# Substitutions in a nanobody against an Spx/MgsR family protein

The target is a bacterial Spx/MgsR family RNA polymerase-binding regulatory protein.

Target sequence: MALTVYGIPTCGTCKKACQWLDSHGIAYSFVNTKLNPPNRETIADWVNTLGAKPMRNTSGQSYRALGDEKKTWTDDQWIDAFAADAMLLKRPLWVKDSQAVLVGFRASDDELKVALG

Starting nanobody, numbered sequentially rather than by an antibody scheme: QVQLVETGGGLVQTGGSLRLSCKASGRTESVHWMGWFRQAPGKERDFVAKINLRDGSTTYADSVKGRFTISRDNASNMVYLLMNNLKPEDTAVYYCAADLSVYRGSSRAEEYWYWGQGTQVTVSS

Predicted starting complex, target first:
Amino acid sequence: MALTVYGIPTCGTCKKACQWLDSHGIAYSFVNTKLNPPNRETIADWVNTLGAKPMRNTSGQSYRALGDEKKTWTDDQWIDAFAADAMLLKRPLWVKDSQAVLVGFRASDDELKVALG
Amino acid sequence: QVQLVETGGGLVQTGGSLRLSCKASGRTESVHWMGWFRQAPGKERDFVAKINLRDGSTTYADSVKGRFTISRDNASNMVYLLMNNLKPEDTAVYYCAADLSVYRGSSRAEEYWYWGQGTQVTVSS
Repeated sequence: MALTVYGIPTCGTCKKACQWLDSHGIAYSFVNTKLNPPNRETIADWVNTLGAKPMRNTSGQSYRALGDEKKTWTDDQWIDAFAADAMLLKRPLWVKDSQAVLVGFRASDDELKVALG
Repeated sequence: QVQLVETGGGLVQTGGSLRLSCKASGRTESVHWMGWFRQAPGKERDFVAKINLRDGSTTYADSVKGRFTISRDNASNMVYLLMNNLKPEDTAVYYCAADLSVYRGSSRAEEYWYWGQGTQVTVSS
């Protein structure tokens, strides 16, 4: 199993996710998306798998700055926005064996255990 | 969890040299970058140098380029900071830190999750 966690090191939820993985002995790679923004092709693959809606970081300043036109954006327009500003991506984003499987983290989340397999 | 322990600090005269060591233990496979930071009294932790543990690439703060060298020994889980031509301005507590991010690593202290206890370096006039 090749598990990659995409996120921001200053995000408390990302830190808790990696701590959870450590405590369960699960191997992973971490990608700081602020320094290493995913390219458009990678983001498109994620959106095709998860949909754009669960991937939106709706509580941040980047999201609020987009204006009302975002309400009518297609998935392709969201892919462009995510590629232009990785802060719009909800985090952590989990990729297992090169496939996006989940967004977010809750320590008691049975969905996480099922997604990781 | 990753534990980091610094050694090699001490008192040295201006123009002298010291070599700091950082031993990493625990789940070190998740660590892709090791860095050195320093904190002078009343100041924030400042970036000194970092090294990619996979390819050996290095980055230095401008204030130490040409005088300090970061290196690694992956077999022993060690990272070193060789400090030459020391100046009183180099006086600080030096910290080793670990950055887990693959690809580009950070030069910002708040993006490092694991830290050593620090080792004092004092450069006398």

All structures and binding effects here are model predictions, so experiments might show something different.

## 1. L100Y

Problem: The binder's L100, in CDR3, rests against target Y28. Is L100Y predicted to bind more strongly, more weakly or the same?

Solution: Much more weakly than the starting design. The model finds no reliable binding pose, and the original contact alone does not explain why.

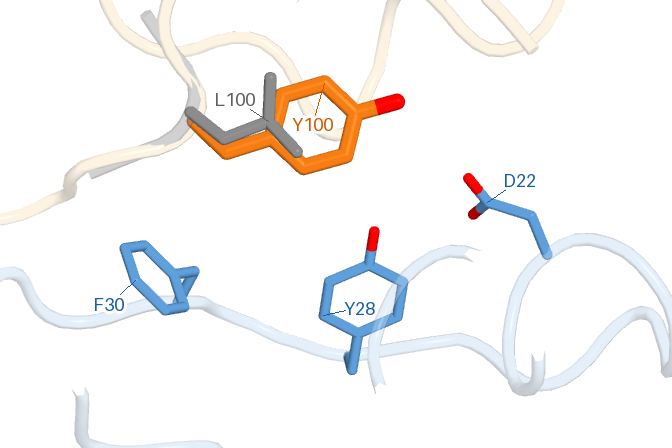
L100Y overlaid on the earlier pose, with the old side chain gray, the new one orange, and target D22, Y28 and F30 blue. Throughout, dashed lines are the polar contacts of just the one model drawn; the text counts only contacts that most of the models share.

## 2. E29S

Problem: The binder's E29, in CDR1, has no lasting contact with the target. Should E29S bind worse than the starting design?

Solution: Yes, it is predicted to be far worse, with no dependable pose. Direct contacts offer no explanation, though the glutamate might support the loop's shape.

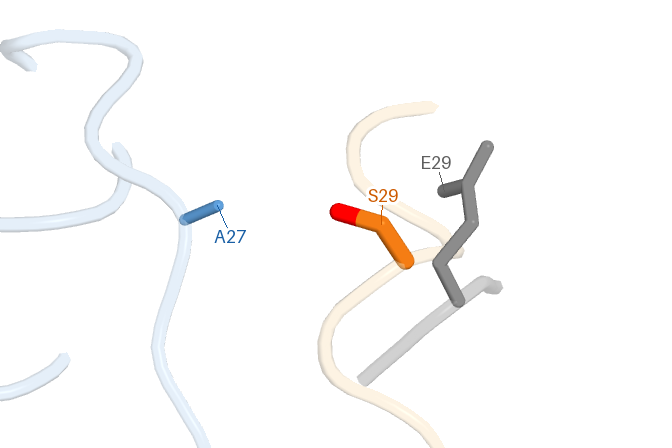
E29S with target A27.

## 3. R104H

Problem: In CDR3, R104 lies against target N36 and hydrogen-bonds to it through its own backbone. Which should bind more strongly, R104H or the starting design?

Solution: The starting design, by a wide predicted margin. The variant cannot be placed with confidence, perhaps because a short, mostly neutral ring replaces a flexible, positive side chain.

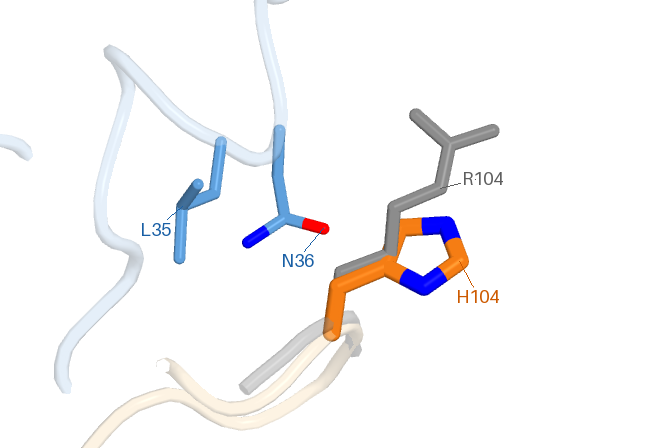
R104H with target L35 and N36.

## 4. W113M

Problem: W113 in CDR3 nestles against target P9, K15, C18 and F30, and hydrogen-bonds to the P9 backbone. Briefly, what does W113M do to binding?

Solution: It severely impairs predicted binding, leaving the pose uncertain. Methionine is hydrophobic, but probably cannot replace the broad indole ring and its hydrogen-bond donor.

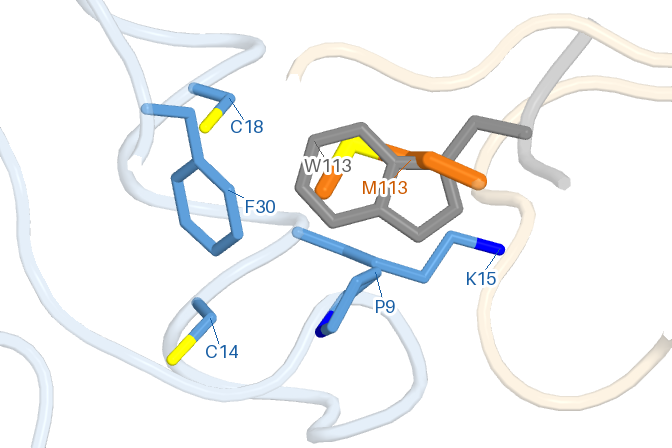
W113M with target P9, C14, K15, C18 and F30.

## 5. L100A

Problem: L100A trims the binder's leucine beside target Y28 to a methyl group. Does it belong under stronger, weaker or unchanged?

Solution: Much weaker than the starting design, the model predicts. No convincing pose emerges, and alanine may be too small to support the loop against the target.

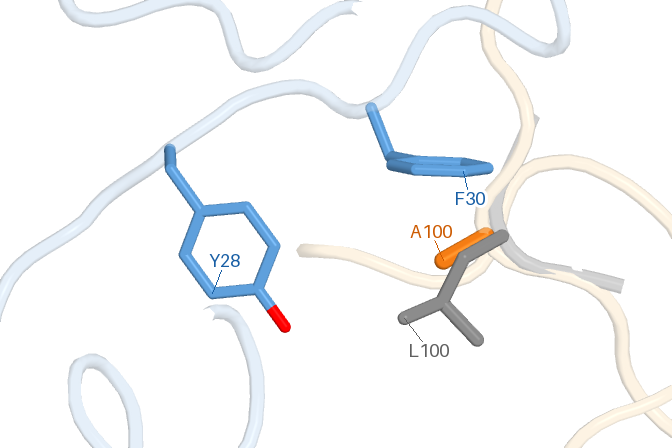
L100A overlaid on the earlier pose, with target Y28 and F30.

## 6. W113Y

Problem: W113Y puts a different aromatic where the binder's tryptophan meets target P9, K15, C18 and F30. Should we expect worse binding than at the start?

Solution: Yes, far worse in the prediction, with no settled pose. Aromatic character seems insufficient, possibly because tyrosine has a smaller ring and holds its donor elsewhere.

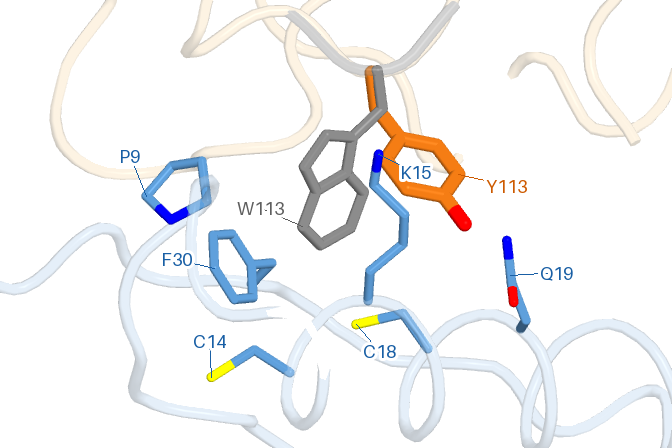
W113Y overlaid on the earlier pose, with target P9, C14, K15, C18, Q19 and F30.

## 7. W113D

Problem: The binder's W113 touches target K15 as well as nonpolar residues. Which ranks higher, the negatively charged W113D or the starting design?

Solution: The starting design is predicted to bind far more strongly. The variant has no reliable pose, suggesting that any attraction to the lysine cannot repay the lost packing.

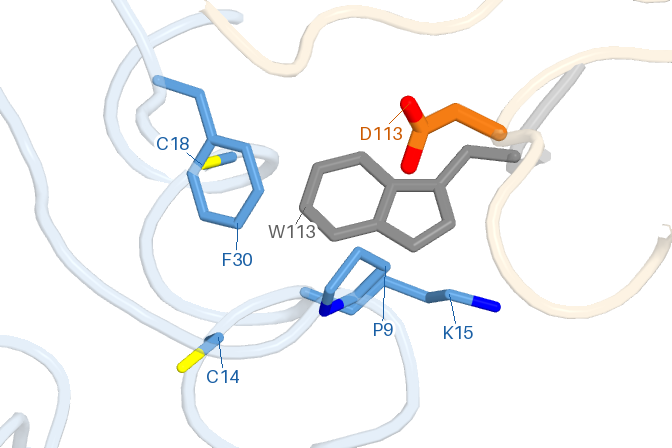
W113D overlaid on the earlier pose, with target P9, C14, K15, C18 and F30.

## 8. L100V

Problem: L100V replaces the binder's leucine against target Y28 with a shorter, beta-branched residue. What is the effect on binding?

Solution: Predicted binding improves, making this the best design so far. V100 rests on target F30, and binder V102 gains contact with target S29. Binder S101 loses its packing and hydrogen bond with target N32, and V102 its bond to target N36. Valine may let the loop settle in a way that outweighs these losses.

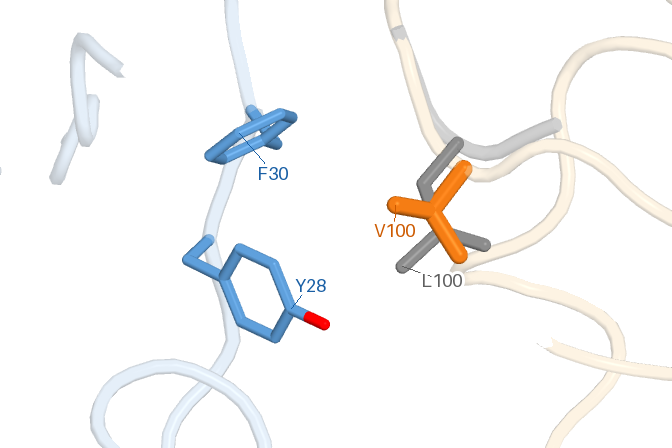
L100V with target Y28 and F30.

## 9. W113M

Problem: With L100V carried forward, binder W113 still bonds to the target's P9 backbone and touches P9, K15, C18 and F30. Is W113M now stronger, weaker or unchanged?

Solution: Its computed binding is much weaker. Methionine touches target K15, C18 and Q19 but gives up P9 and F30, the likely cause. New CDR1 contacts with target D22, G25 and Y28 do not compensate.

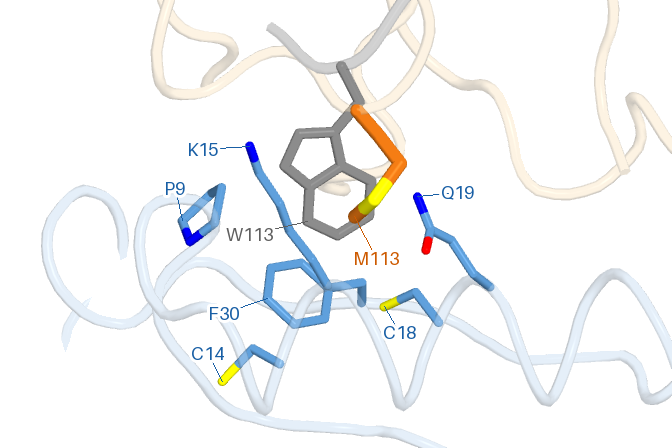
W113M with target P9, C14, K15, C18, Q19 and F30.

## 10. S101G

Problem: In the best design so far, CDR3's S101 only grazes target P9, F30 and N32. Should S101G bind worse?

Solution: Yes, far worse by prediction. Glycine just brushes target F30, while binder S30 gains contact with target Y28. These small changes explain little, but glycine may make the loop too flexible.

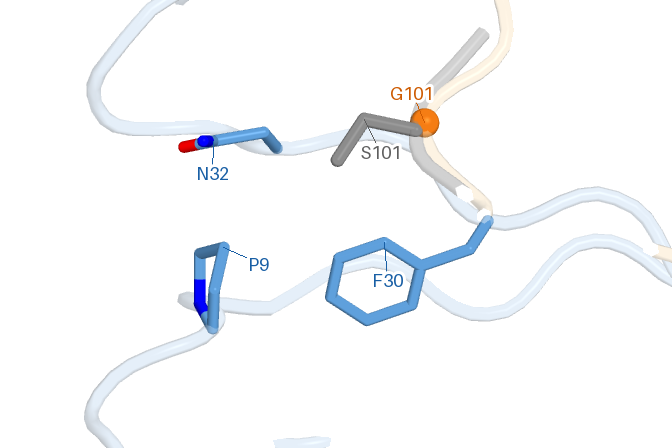
S101G with target P9, F30 and N32.

## 11. R104K

Problem: The binder's R104 leans on target N36 and bonds to it through its backbone. Which binds more strongly, R104K or the best design so far?

Solution: The variant appears stronger in the model, so L100V/R104K is carried forward. Lysine preserves the interactions with target N36 and adds packing on L35. Its slimmer tip may fit this target loop better, while keeping the flexibility and charge that histidine largely lacks.

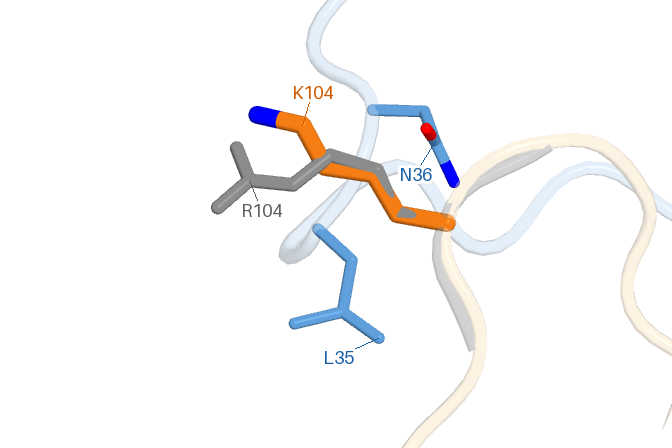
R104K with target L35 and N36.

## 12. V100Y

Problem: With K104 in place, binder V100 sits against target F30. In short, how does V100Y affect binding?

Solution: It improves predicted binding and is kept. Tyrosine only skims target D22, Y28 and F30, but binder S30 gains a hydrogen bond to D22, and binder S101 recovers its bond and packing with target N32. The benefit may therefore be indirect. This design differs from design 1 only by R104K, so tyrosine's effect appears to depend on position 104.

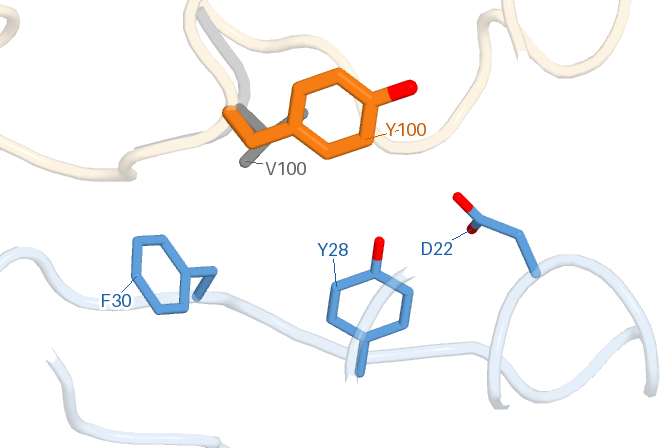
V100Y with target D22, Y28 and F30.

## 13. V102N

Problem: CDR3's V102 touches target S29 and V31, while its backbone bonds to the target's F30 backbone and to N36. Does V102N count as stronger, weaker or unchanged?

Solution: It is predicted to be much weaker than the best design so far, with no trustworthy pose. Valine favors an extended backbone, and polar asparagine may disrupt both strand pairing and nonpolar packing.

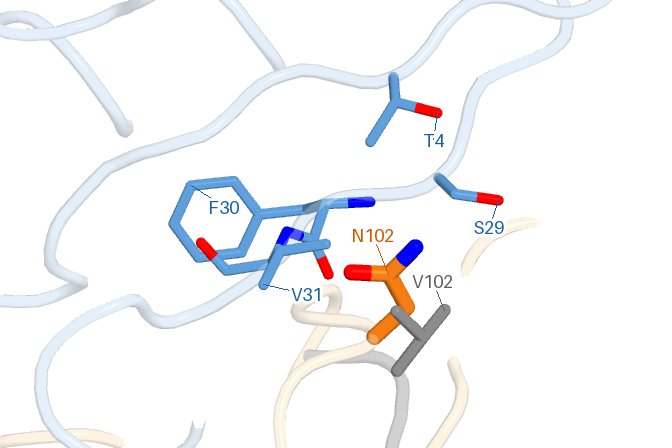
V102N overlaid on the earlier pose, with target T4, S29, F30 and V31.

## 14. Y103P

Problem: Y103 in CDR3 lies across target V31 and N36. In deciding what to keep, should we expect Y103P to bind worse than the best design so far?

Solution: Yes, modelled binding is far worse. Proline retains target N36 but loses V31. Binder S30 loses its hold on target D22 and Y28, although binder Y114 and Y100 pick these up, and binder S101 loses its bond to target N32. The missing aromatic ring or the constrained backbone could be responsible.

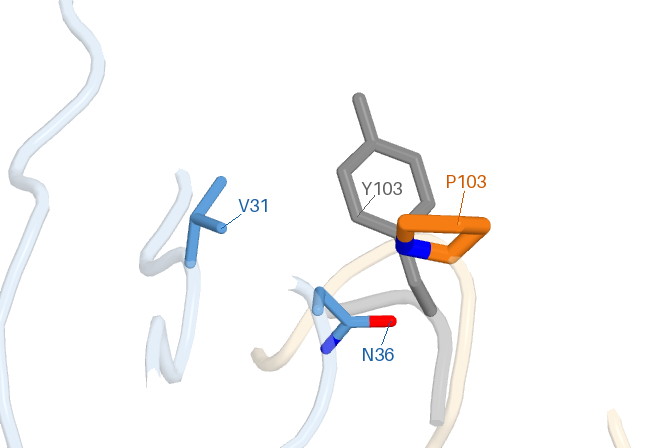
Y103P with target V31 and N36.

## 15. E111W

Problem: CDR3's E111 contacts target P9 and hydrogen-bonds to target N32. Which binds more strongly, E111W or the best design so far?

Solution: The best design so far, by a large computed margin. The variant's pose is unresolved. Tryptophan cannot accept a hydrogen bond as glutamate does, and its bulk may crowd the site.

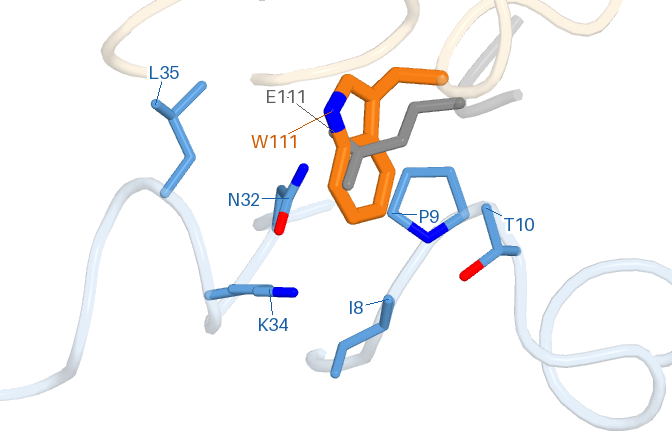
E111W with target I8, P9, T10, N32, K34 and L35.

## 16. R108K

Problem: R108 in CDR3 sits near target K34, another positive charge. Briefly, what does R108K do to binding?

Solution: It has essentially no predicted effect, and arginine stays. Lysine makes no persistent target contact, suggesting that the nearby like charge costs little.

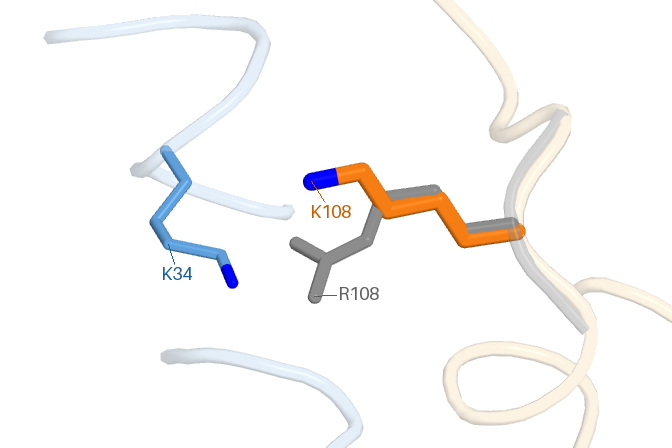
R108K with target K34.

## 17. Y103G

Problem: Y103G removes the binder side chain that covers target V31 and N36. Is it stronger, weaker or level with the best design so far?

Solution: Much weaker, according to the model. Glycine scarcely reaches target N36, and binder S30 and S101 lose contacts. Binder Q1 and Y114 gain contact with target D22, and binder Y100 with target Y28. Together with the proline result, this suggests that tyrosine's packing holds the loop in place.

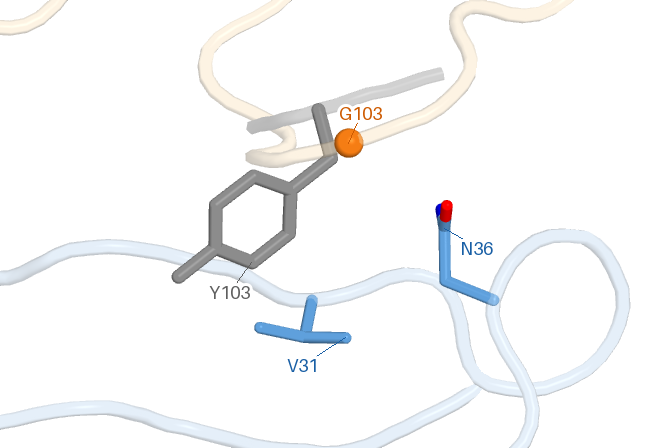
Y103G with target V31 and N36.

## What the target wants

The best design overall is design 12, which carries L100Y/R104K. It has a confidently modelled interface and is predicted to bind far better than the start.

Final sequence: QVQLVETGGGLVQTGGSLRLSCKASGRTESVHWMGWFRQAPGKERDFVAKINLRDGSTTYADSVKGRFTISRDNASNMVYLLMNNLKPEDTAVYYCAADYSVYKGSSRAEEYWYWGQGTQVTVSS

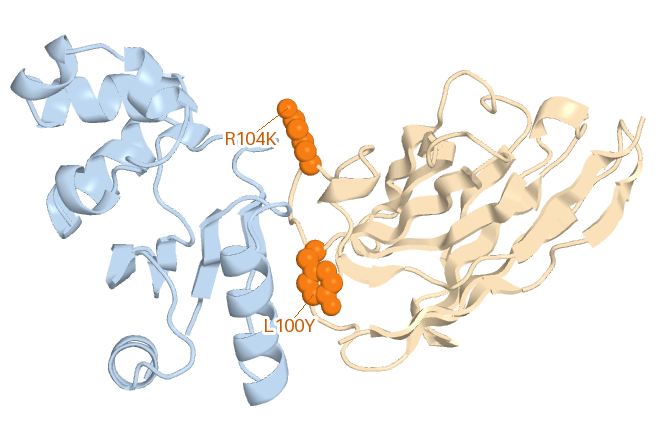
The final complex, with the target pale blue, the binder pale orange and the side chains changed by L100Y/R104K as orange spheres.

The predictions favor an interface carried by CDR3. They call for tryptophan at binder position 113, bonding to the target's P9 backbone and covering P9, C14, K15, C18 and F30. Along the target's S29 to N32 strand and the loop beyond, they favor the binder's small polar S101, beta-branched V102 and aromatic Y103, with E111 accepting a hydrogen bond from target N32.

Lysine is preferred at binder position 104, against target L35 and N36. Position 100 depends on context: valine does best of those tried alongside R104, while tyrosine surpasses it alongside K104. Position 108 accepts either arginine or lysine.

In the binder, the predictions argue against smaller residues at 113, alanine at 100, glycine at 101, asparagine at 102, glycine or proline at 103, histidine at 104 and tryptophan at 111. They also favor keeping E29, a reminder that a residue without steady target contacts is not necessarily free to change.